Q: What is the target, and where does the binder sit on it?

A: It is a velvet domain-containing protein from the fungus Stachybotrys. A nanobody is modelled against a patch of strands and loops bearing aromatic, methionine and acidic side chains. All structures and binding effects here are computed rather than measured, and may be mistaken.

Q: These are the sequences, with numbering running sequentially along each chain rather than by an antibody scheme.

Target: MPSASIVRQPPHRAPLNAPMSPQPSVELRVRNSQANAYYFCMAVLVDVHGQVIDKGLAGDNMPGGVAGRRSGNRTPITFEFVDLEVGVVCHCAIRIDIYLMDQTGSNLVAQVTTRDIEVCNN

Starting nanobody, the first lead: QVQLVESVGGLVQPGDSLRLSCAASGPNFNILAMAWFRQVPGKEREFVSHITRRGSTNYADSVEGRFTISRDSAKRTVYLQMNTLAPEDTAAYYCAAVHFGGGEPSAGDLEVSWGQGTLVTVSS

Predicted starting complex, target first:
């Protein structure tokens, strides 16, 4: 079974309407035989109850996965975010949904959530 | 429903270039990404390239450096520029679109639409 983890957490406190630093990074570890498949993800902003904050996250929230060097019987697939911003004052987190795309459609294969983020005015 | 129409493929020689296009149409769907896949008979459909709504691109290792995905300025058409073609690139090429049924994403709401496929043959 694939497993996902946050390999770089967003900051505990982030600016409103400006790129957060650091940007999050997510890793999905898959069986080597599945490493040539296509993976992508979708990042969304969620509140403390896990509910999506509609339109609260700006920037490229849908990077594709990049396969790295295999490690044992697994291959890491890395999803890098580069310009995410939060557009609302909130106590929140980023949920990343990871999909496998194949001829039958897209299938959710993993879901991870970052640590909490406090977004404040300047 | 998103409808995808691919350009006609072709028969080419090793070392040649070919450009495929795929035009998306349909009512009121939010297309998040467009992609190219290919399939050799008897094998599973494999990923070739992807471009997101915001312009991020990814490529399969087997085509990186030779193929380039792009889209027009109106984001209605995706292209696949295929350079330095080899017999191993012979396949049916499919355009795909990742989209929603009508709202903001939630887990499991994403849909994929596929084109009809177009054959590219690189002579041996």
């Amino acid at each position: 079974m694939p497993s996902a983890s946050i390999v770089r957490q967003p900051p505990h406190r982030a600016p409103l309407n400006a790129p957060m630093s650091p940007q999050p990074s997510v890793e999905l570890r898959v069986r080597n035989s599945q490493a040539n498949a296509y993976y992508f993800c979708m990042a969304v902003l969620v509140d403390v109850h896990g509910q999506v904050i509609d339109k609260g996250l700006a920037g490229d929230n849908m990077p594709g996965g990049v396969a790295g060097r295999r490690s044992g019987n697994r291959t890491p697939i890395t999803f890098e975010f580069v310009d995410l911003e939060v557009g609302v004052v909130c106590h929140c987190a980023i949920r990343i949904d990871i999909y496998l795309m194949d001829q039958t459609g897209s299938n959710l294969v993993a879901q991870v959530t970052t640590r909490d983020i406090e977004v404040c005015n300047n | 429903q998103v409808q995808l129409v691919e350009s006609v493929g072709g028969l080419v020689q090793p070392g040649d270039s070919l450009r495929l296009s795929c035009a998306a149409s349909g009512p009121n769907f939010n297309i998040l990404a467009m992609a190219w896949f290919r399939q050799v008979p008897g094998k599973e459909r494999e990923f070739v390239s992807h471009i997101t709504r915001r312009g991020s691109t990814n490529y399969a290792d087997s085509v990186e450096g030779r193929f380039t995905i792009s889209r027009d300025s109106a984001k209605r058409t995706v292209y696949l520029q295929m350079n330095t073609l080899a017999p191993e690139d012979t396949a049916a090429y499919y355009c795909a679109a990742v989209h929603f049924g009508g709202g903001e994403p939630s887990a499991g709401d994403l849909e994929v639409s596929w084109g009809q496929g177009t054959l590219v043959t690189v002579s041996s």

How would you classify a mutant changing the nanobody's Ala33 to Phe, Thr52 to Tyr and Arg54 to Ile?

A: Neutral, by prediction. Phe33 in CDR1 reaches the target's Tyr38, Phe40, Met62 and Met101, while Tyr52 in CDR2 hydrogen-bonds to the backbone of target Met62 and Pro63. Losses may offset this, including the bonds from Arg54 to target Gly59 and from binder Leu110 to target Ser106.

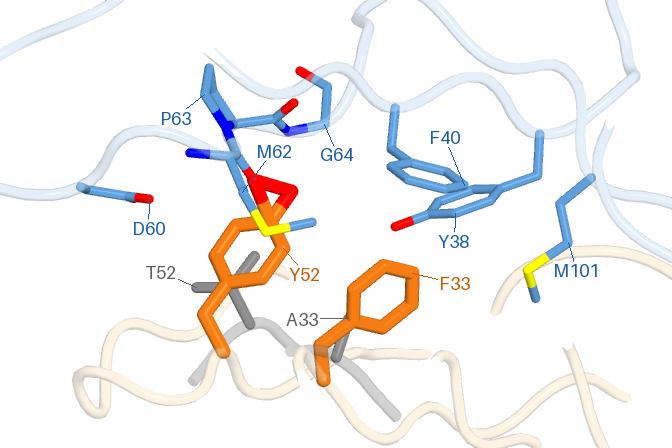
Thr52 to Tyr and Ala33 to Phe near target Tyr38, Phe40 and Met62, with old side chains gray, new ones orange and target residues blue. Only one of the repeated predictions is pictured each time, with dashes for its possible hydrogen bonds; the text counts only contacts that most of the models share.

Q: How does Arg54 to Lys, Ser106 to Gln and Ala107 to Thr compare with the current lead?

A: It is predicted to bind about equally. Lys54 keeps touching target Asp60 but loses Gly59. The binder's 106 and 107, in CDR3, at most graze the target before and after.

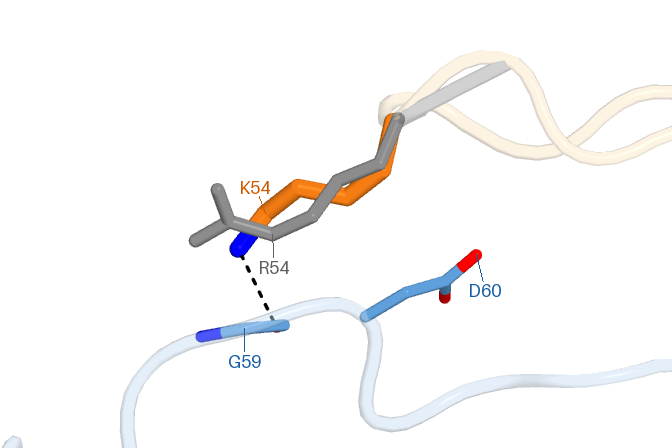
Arg54 to Lys beside target Gly59 and Asp60.

Q: Is Leu32 to Val, Gly108 to Trp and Val112 to Trp predicted to bind more strongly?

A: No, it appears weaker, and its pose is too uncertain to read. In the lead, Leu32 touches target Met62, Gly108 makes a backbone bond to target Tyr99, and Val112 nestles against target Met101, Gly105 and Ser106. The tryptophans may simply not fit.

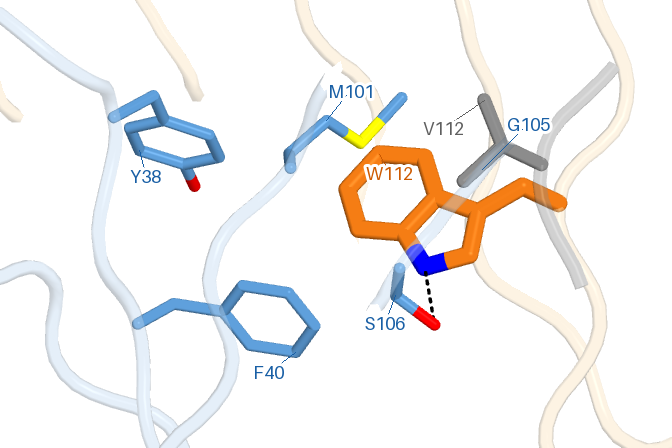
Val112 to Trp near target Met101, Gly105 and Ser106.

Q: How would you classify Gly55 to Asp, Asn58 to Leu and Pro105 to Ile?

A: Affinity-enhancing in the model, so it becomes the current lead. Position 55 stays clear of the target, 58 still rests on target Gly64, and 105 on target Met42. More hydrophobic packing might help, but these unchanged contacts don't explain the gain.

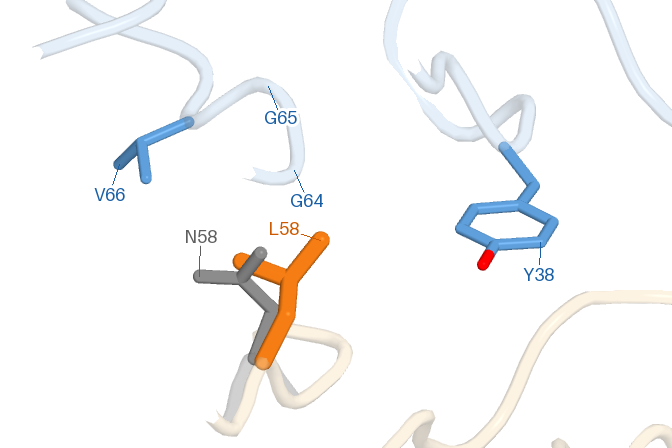
Asn58 to Leu near target Tyr38 and Gly64.

Q: How does Ala107 to Val with Leu110 to Tyr compare?

A: It is expected to bind more weakly than the lead. Val107 gains contact with target Leu108. However, Leu110 sat among target Phe40, Met42 and Tyr99, and tyrosine loses both Phe40 and the backbone bond to target Ser106, suggesting a poorer fit.

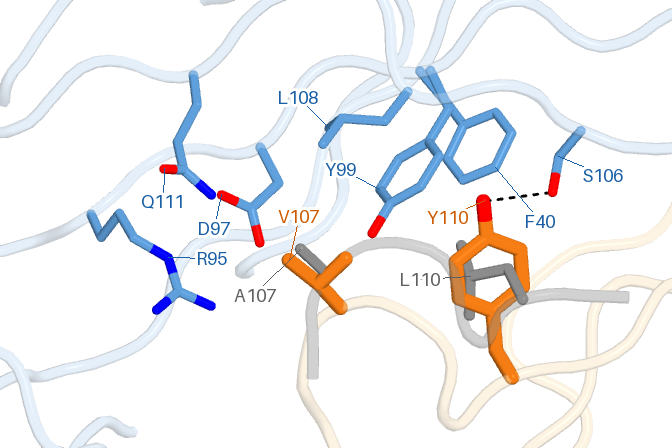
Leu110 to Tyr and Ala107 to Val near target Phe40, Tyr99 and Leu108.

Q: Does Ile105 to Arg with Leu110 to Phe strengthen binding?

A: No, it is predicted to weaken it, and the nanobody shifts position. Arg105 gives up target Met42 and only brushes target Asp54. Phe110 reaches target Met62 but also loses Met42, along with the backbone bond to target Ser106.

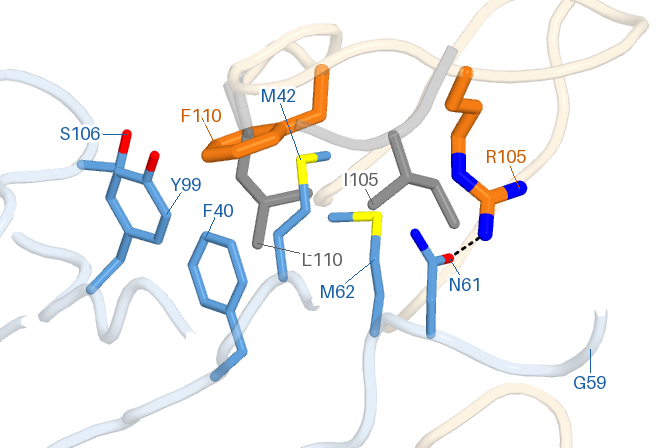
Leu110 to Phe and Ile105 to Arg near target Phe40, Met42 and Tyr99, with the old binder overlaid on the new pose.

Q: Which class fits Arg53 to Asn with Leu58 to Pro?

A: Affinity-reducing, by prediction. Arg53 lay against target Met62 and Leu58 against target Gly64, and neither replacement holds a contact. Binder Val98 also leaves target Met101. Proline may additionally strain the backbone.

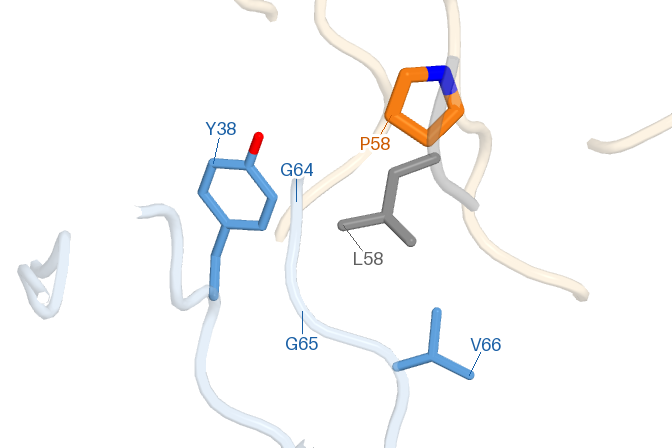
Leu58 to Pro near target Tyr38 and Gly64.

Q: How does Ala33 to Met with Ile105 to Leu compare?

A: It is predicted to bind far more tightly and becomes the current lead. Ala33 touched target Phe40, whereas Met33 also reaches Tyr38. Leu105 adds target Val52 to Met42. Both extend nonpolar packing, and flexible methionine plausibly suits the aromatic rings.

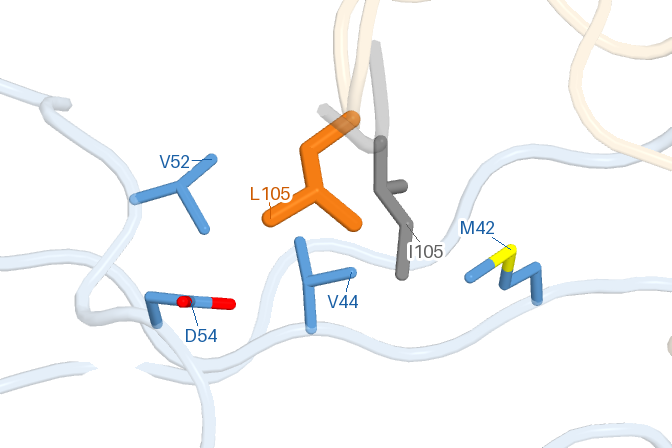
Ile105 to Leu near target Met42 and Val52.

Q: Is Leu32 to Ile with Leu58 to Tyr expected to bind more strongly?

A: No, it appears weaker. Ile32 keeps target Met62 but loses Met42. Tyr58 leaves target Tyr38 and Gly64 for Pro63 and a hydrogen bond to Asp60, and binder Met33 loses Tyr38 too. New polar contacts apparently don't repay the lost packing.

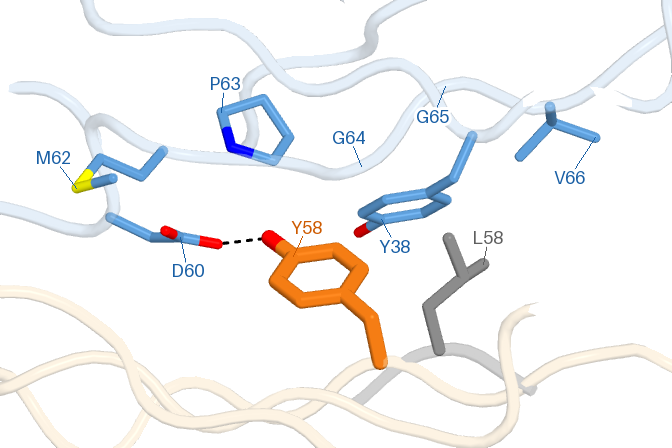
Leu58 to Tyr near target Tyr38, Asp60, Pro63 and Gly64.

Q: How would you classify Leu105 to Ile alone?

A: Neutral in the model. Isoleucine keeps target Val52 and loses Met42. Since undoing this change costs so little, Met33 probably supplied most of the previous gain.

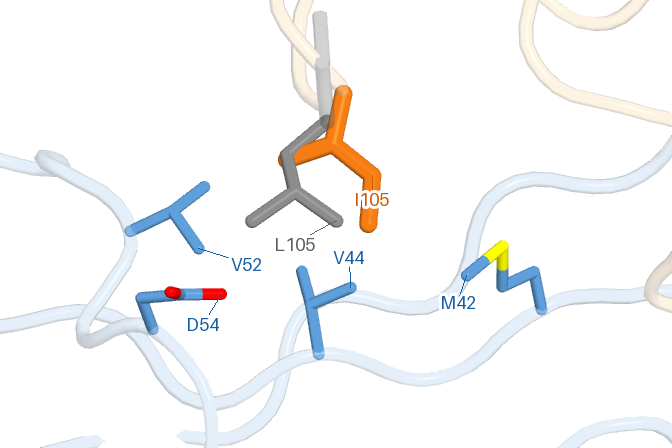
Leu105 to Ile near target Met42 and Val52.

Q: How does Gly108 to Leu with Leu110 to Ser compare?

A: It is predicted to bind far more weakly. The new leucine touches the target's Leu108 but forfeits glycine's backbone bond to target Tyr99. Ser110 hydrogen-bonds to target Ser106 yet abandons Phe40, Met42 and Tyr99, probably leaving that hydrophobic patch underfilled.

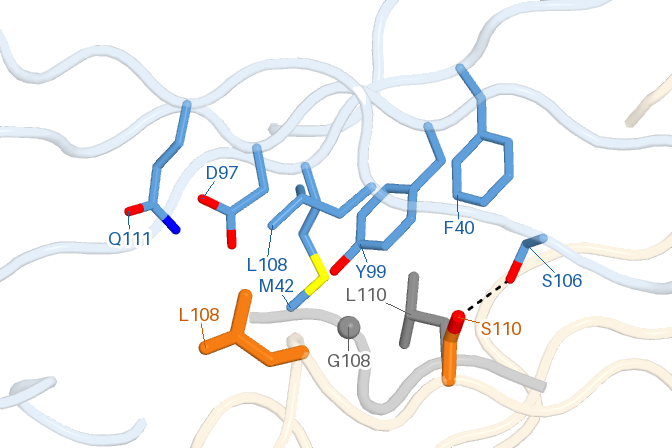
Leu110 to Ser and Gly108 to Leu near target Phe40, Met42, Tyr99 and Leu108.

Q: Does Arg54 to Lys alone bind more strongly?

A: No, it appears comparable in the prediction. Both long, positive side chains lie against target Gly59 and Asp60.

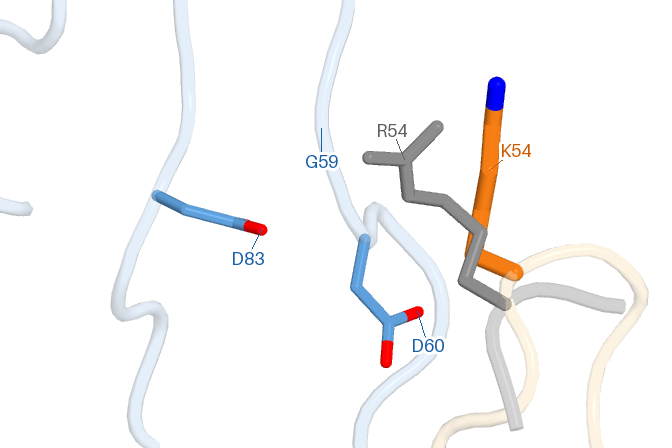
Arg54 to Lys near target Gly59, Asp60 and Asp83.

Q: Which class fits Thr52 to Arg, Ser106 to Thr and Leu110 to Tyr?

A: Strongly affinity-reducing, by prediction. Arg52 adds a salt bridge with target Asp60, but binder Arg54 loses its contacts there, and Thr106 has no lasting contact. Tyr110 keeps leucine's hydrophobic partners while again losing the backbone bond to target Ser106. No single change can be blamed.

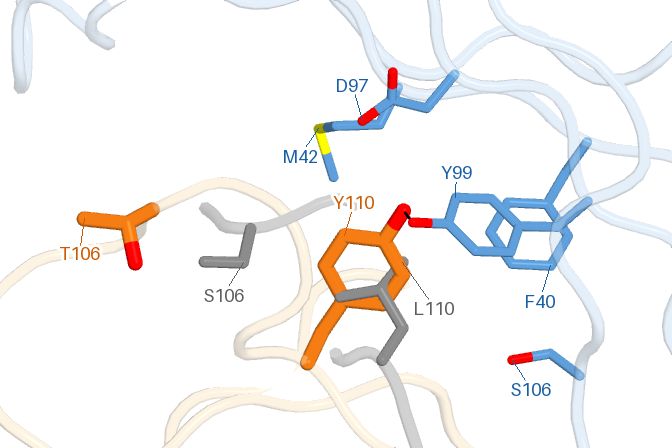
Leu110 to Tyr and Ser106 to Thr near target Phe40, Met42 and Tyr99.

Q: How does Arg54 to Lys, Glu104 to Ser and Leu105 to Ile compare?

A: It is expected to bind much as the lead does. Lys54 keeps arginine's contacts, and Ile105 trades target Met42 for a backbone bond to target Arg95. Ser104 removes a negative charge near target Asp54, with no evident benefit.

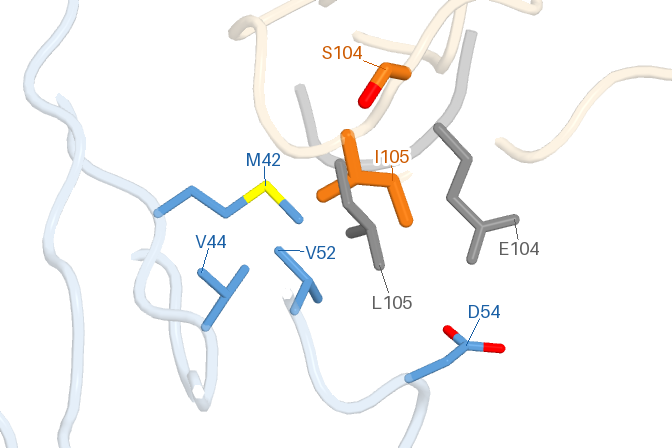
Leu105 to Ile and Glu104 to Ser near target Met42, Val52 and Asp54.

Q: Is Arg54 to Thr predicted to bind more strongly?

A: No, it appears comparable. Threonine only skims target Gly59 and Asp60, so arginine's length and charge seem dispensable here.

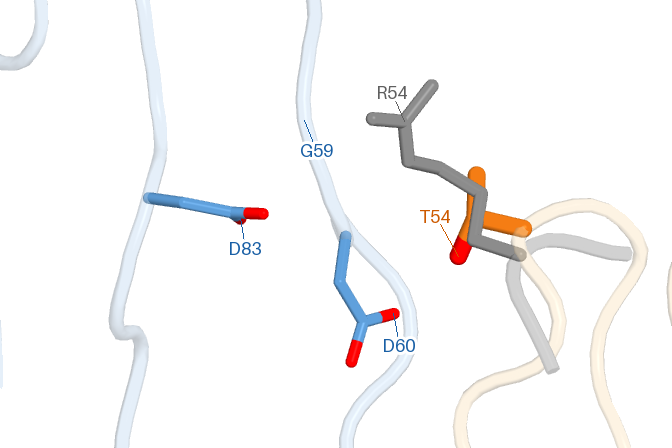
Arg54 to Thr near target Gly59, Asp60 and Asp83.

Q: How would you classify Ser56 to Gly?

A: Affinity-enhancing in the model, making it the current lead. The hydrogen bond to target Asp60 now comes from the backbone, and binder Thr52 gains packing and its own bond with that aspartate. Removing the side chain may let CDR2 settle closer.

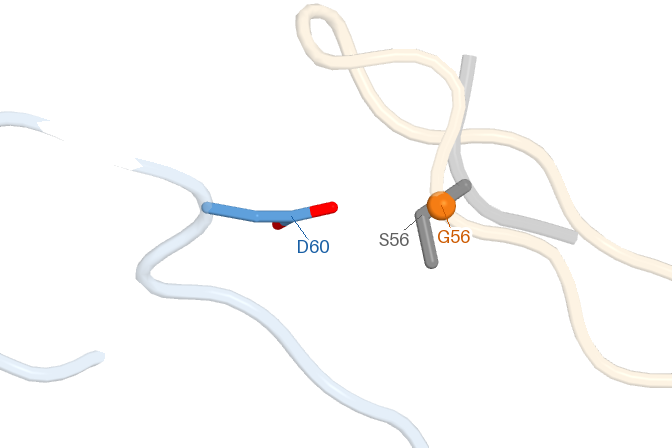
Ser56 to Gly beside target Asp60.

Q: How does Met33 to Phe with Gly56 to Asn compare?

A: It is predicted to bind more weakly. Phe33 adds target Met62 to Tyr38 and Phe40, and Asn56 still bonds to target Asp60. But binder Thr52 loses Met62 and Leu58 loses Tyr38, so the added bulk may displace neighbours.

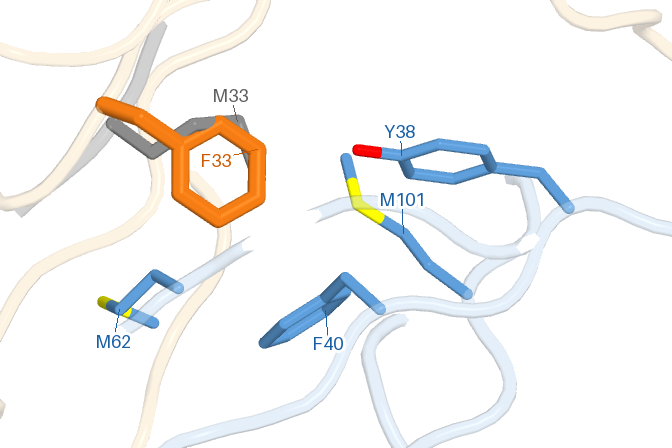
Met33 to Phe near target Tyr38, Phe40 and Met62.

Q: Does Arg54 to Asp with Gly56 to Pro bind more strongly?

A: No, it is predicted to be far weaker. In this lead Arg54 touches target Gly59 and Asp60 and forms a salt bridge with Asp83. Asp54 loses all of this and may be repelled. Pro56 touches target Asp60 but lacks the backbone NH to bond with it.

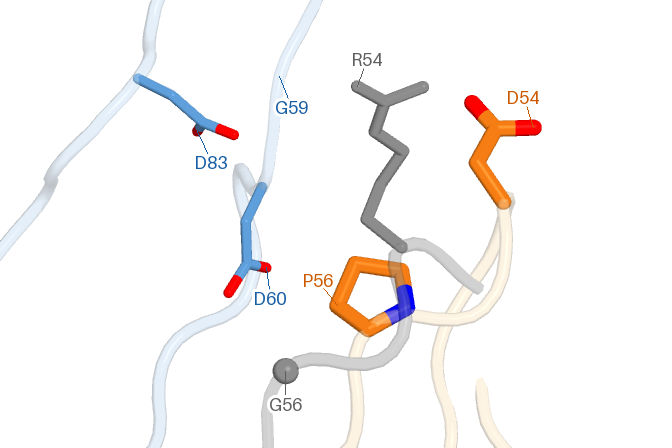
Arg54 to Asp and Gly56 to Pro near target Gly59, Asp60 and Asp83.

Q: Which design comes out best?

A: The Ser56 to Gly mutant, which also carries Met33, Asp55, Leu58 and Leu105. It is predicted to bind far better than the start, with a confidently modelled interface.

Final nanobody: QVQLVESVGGLVQPGDSLRLSCAASGPNFNILMMAWFRQVPGKEREFVSHITRRDGTLYADSVEGRFTISRDSAKRTVYLQMNTLAPEDTAAYYCAAVHFGGGELSAGDLEVSWGQGTLVTVSS

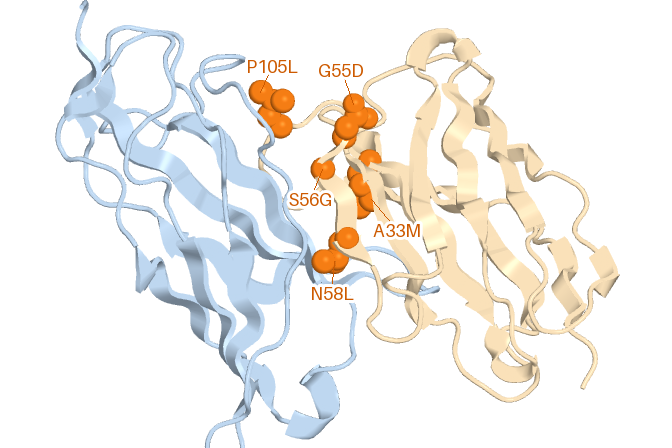
The final complex, with the target pale blue, the binder pale orange and side chains that differ from the start as orange spheres.

Q: What does this target want from a binder?

A: The predictions favor well-fitted hydrophobic side chains: Met33 against target Tyr38 and Phe40, Leu58 by target Tyr38 and Gly64, Leu or Ile at 105 near target Val52, and Leu110 among target Phe40, Met42 and Tyr99. The binder's unchanged Phe37, Phe47, His50, Val98, Val112 and Trp114 complete the packing around target Tyr38 and Met101. At target Asp60, the predictions favor compact hydrogen-bonding partners, Thr52 and Gly56, while binder position 54 tolerates Arg, Lys or Thr.

They disfavor mutants with aromatics or serine at 110, bulk at 108 or 112, Arg at 105, Tyr at 58, Pro at 56 or 58, or Asp at 54. Each of those came with other changes, so its individual cost remains uncertain.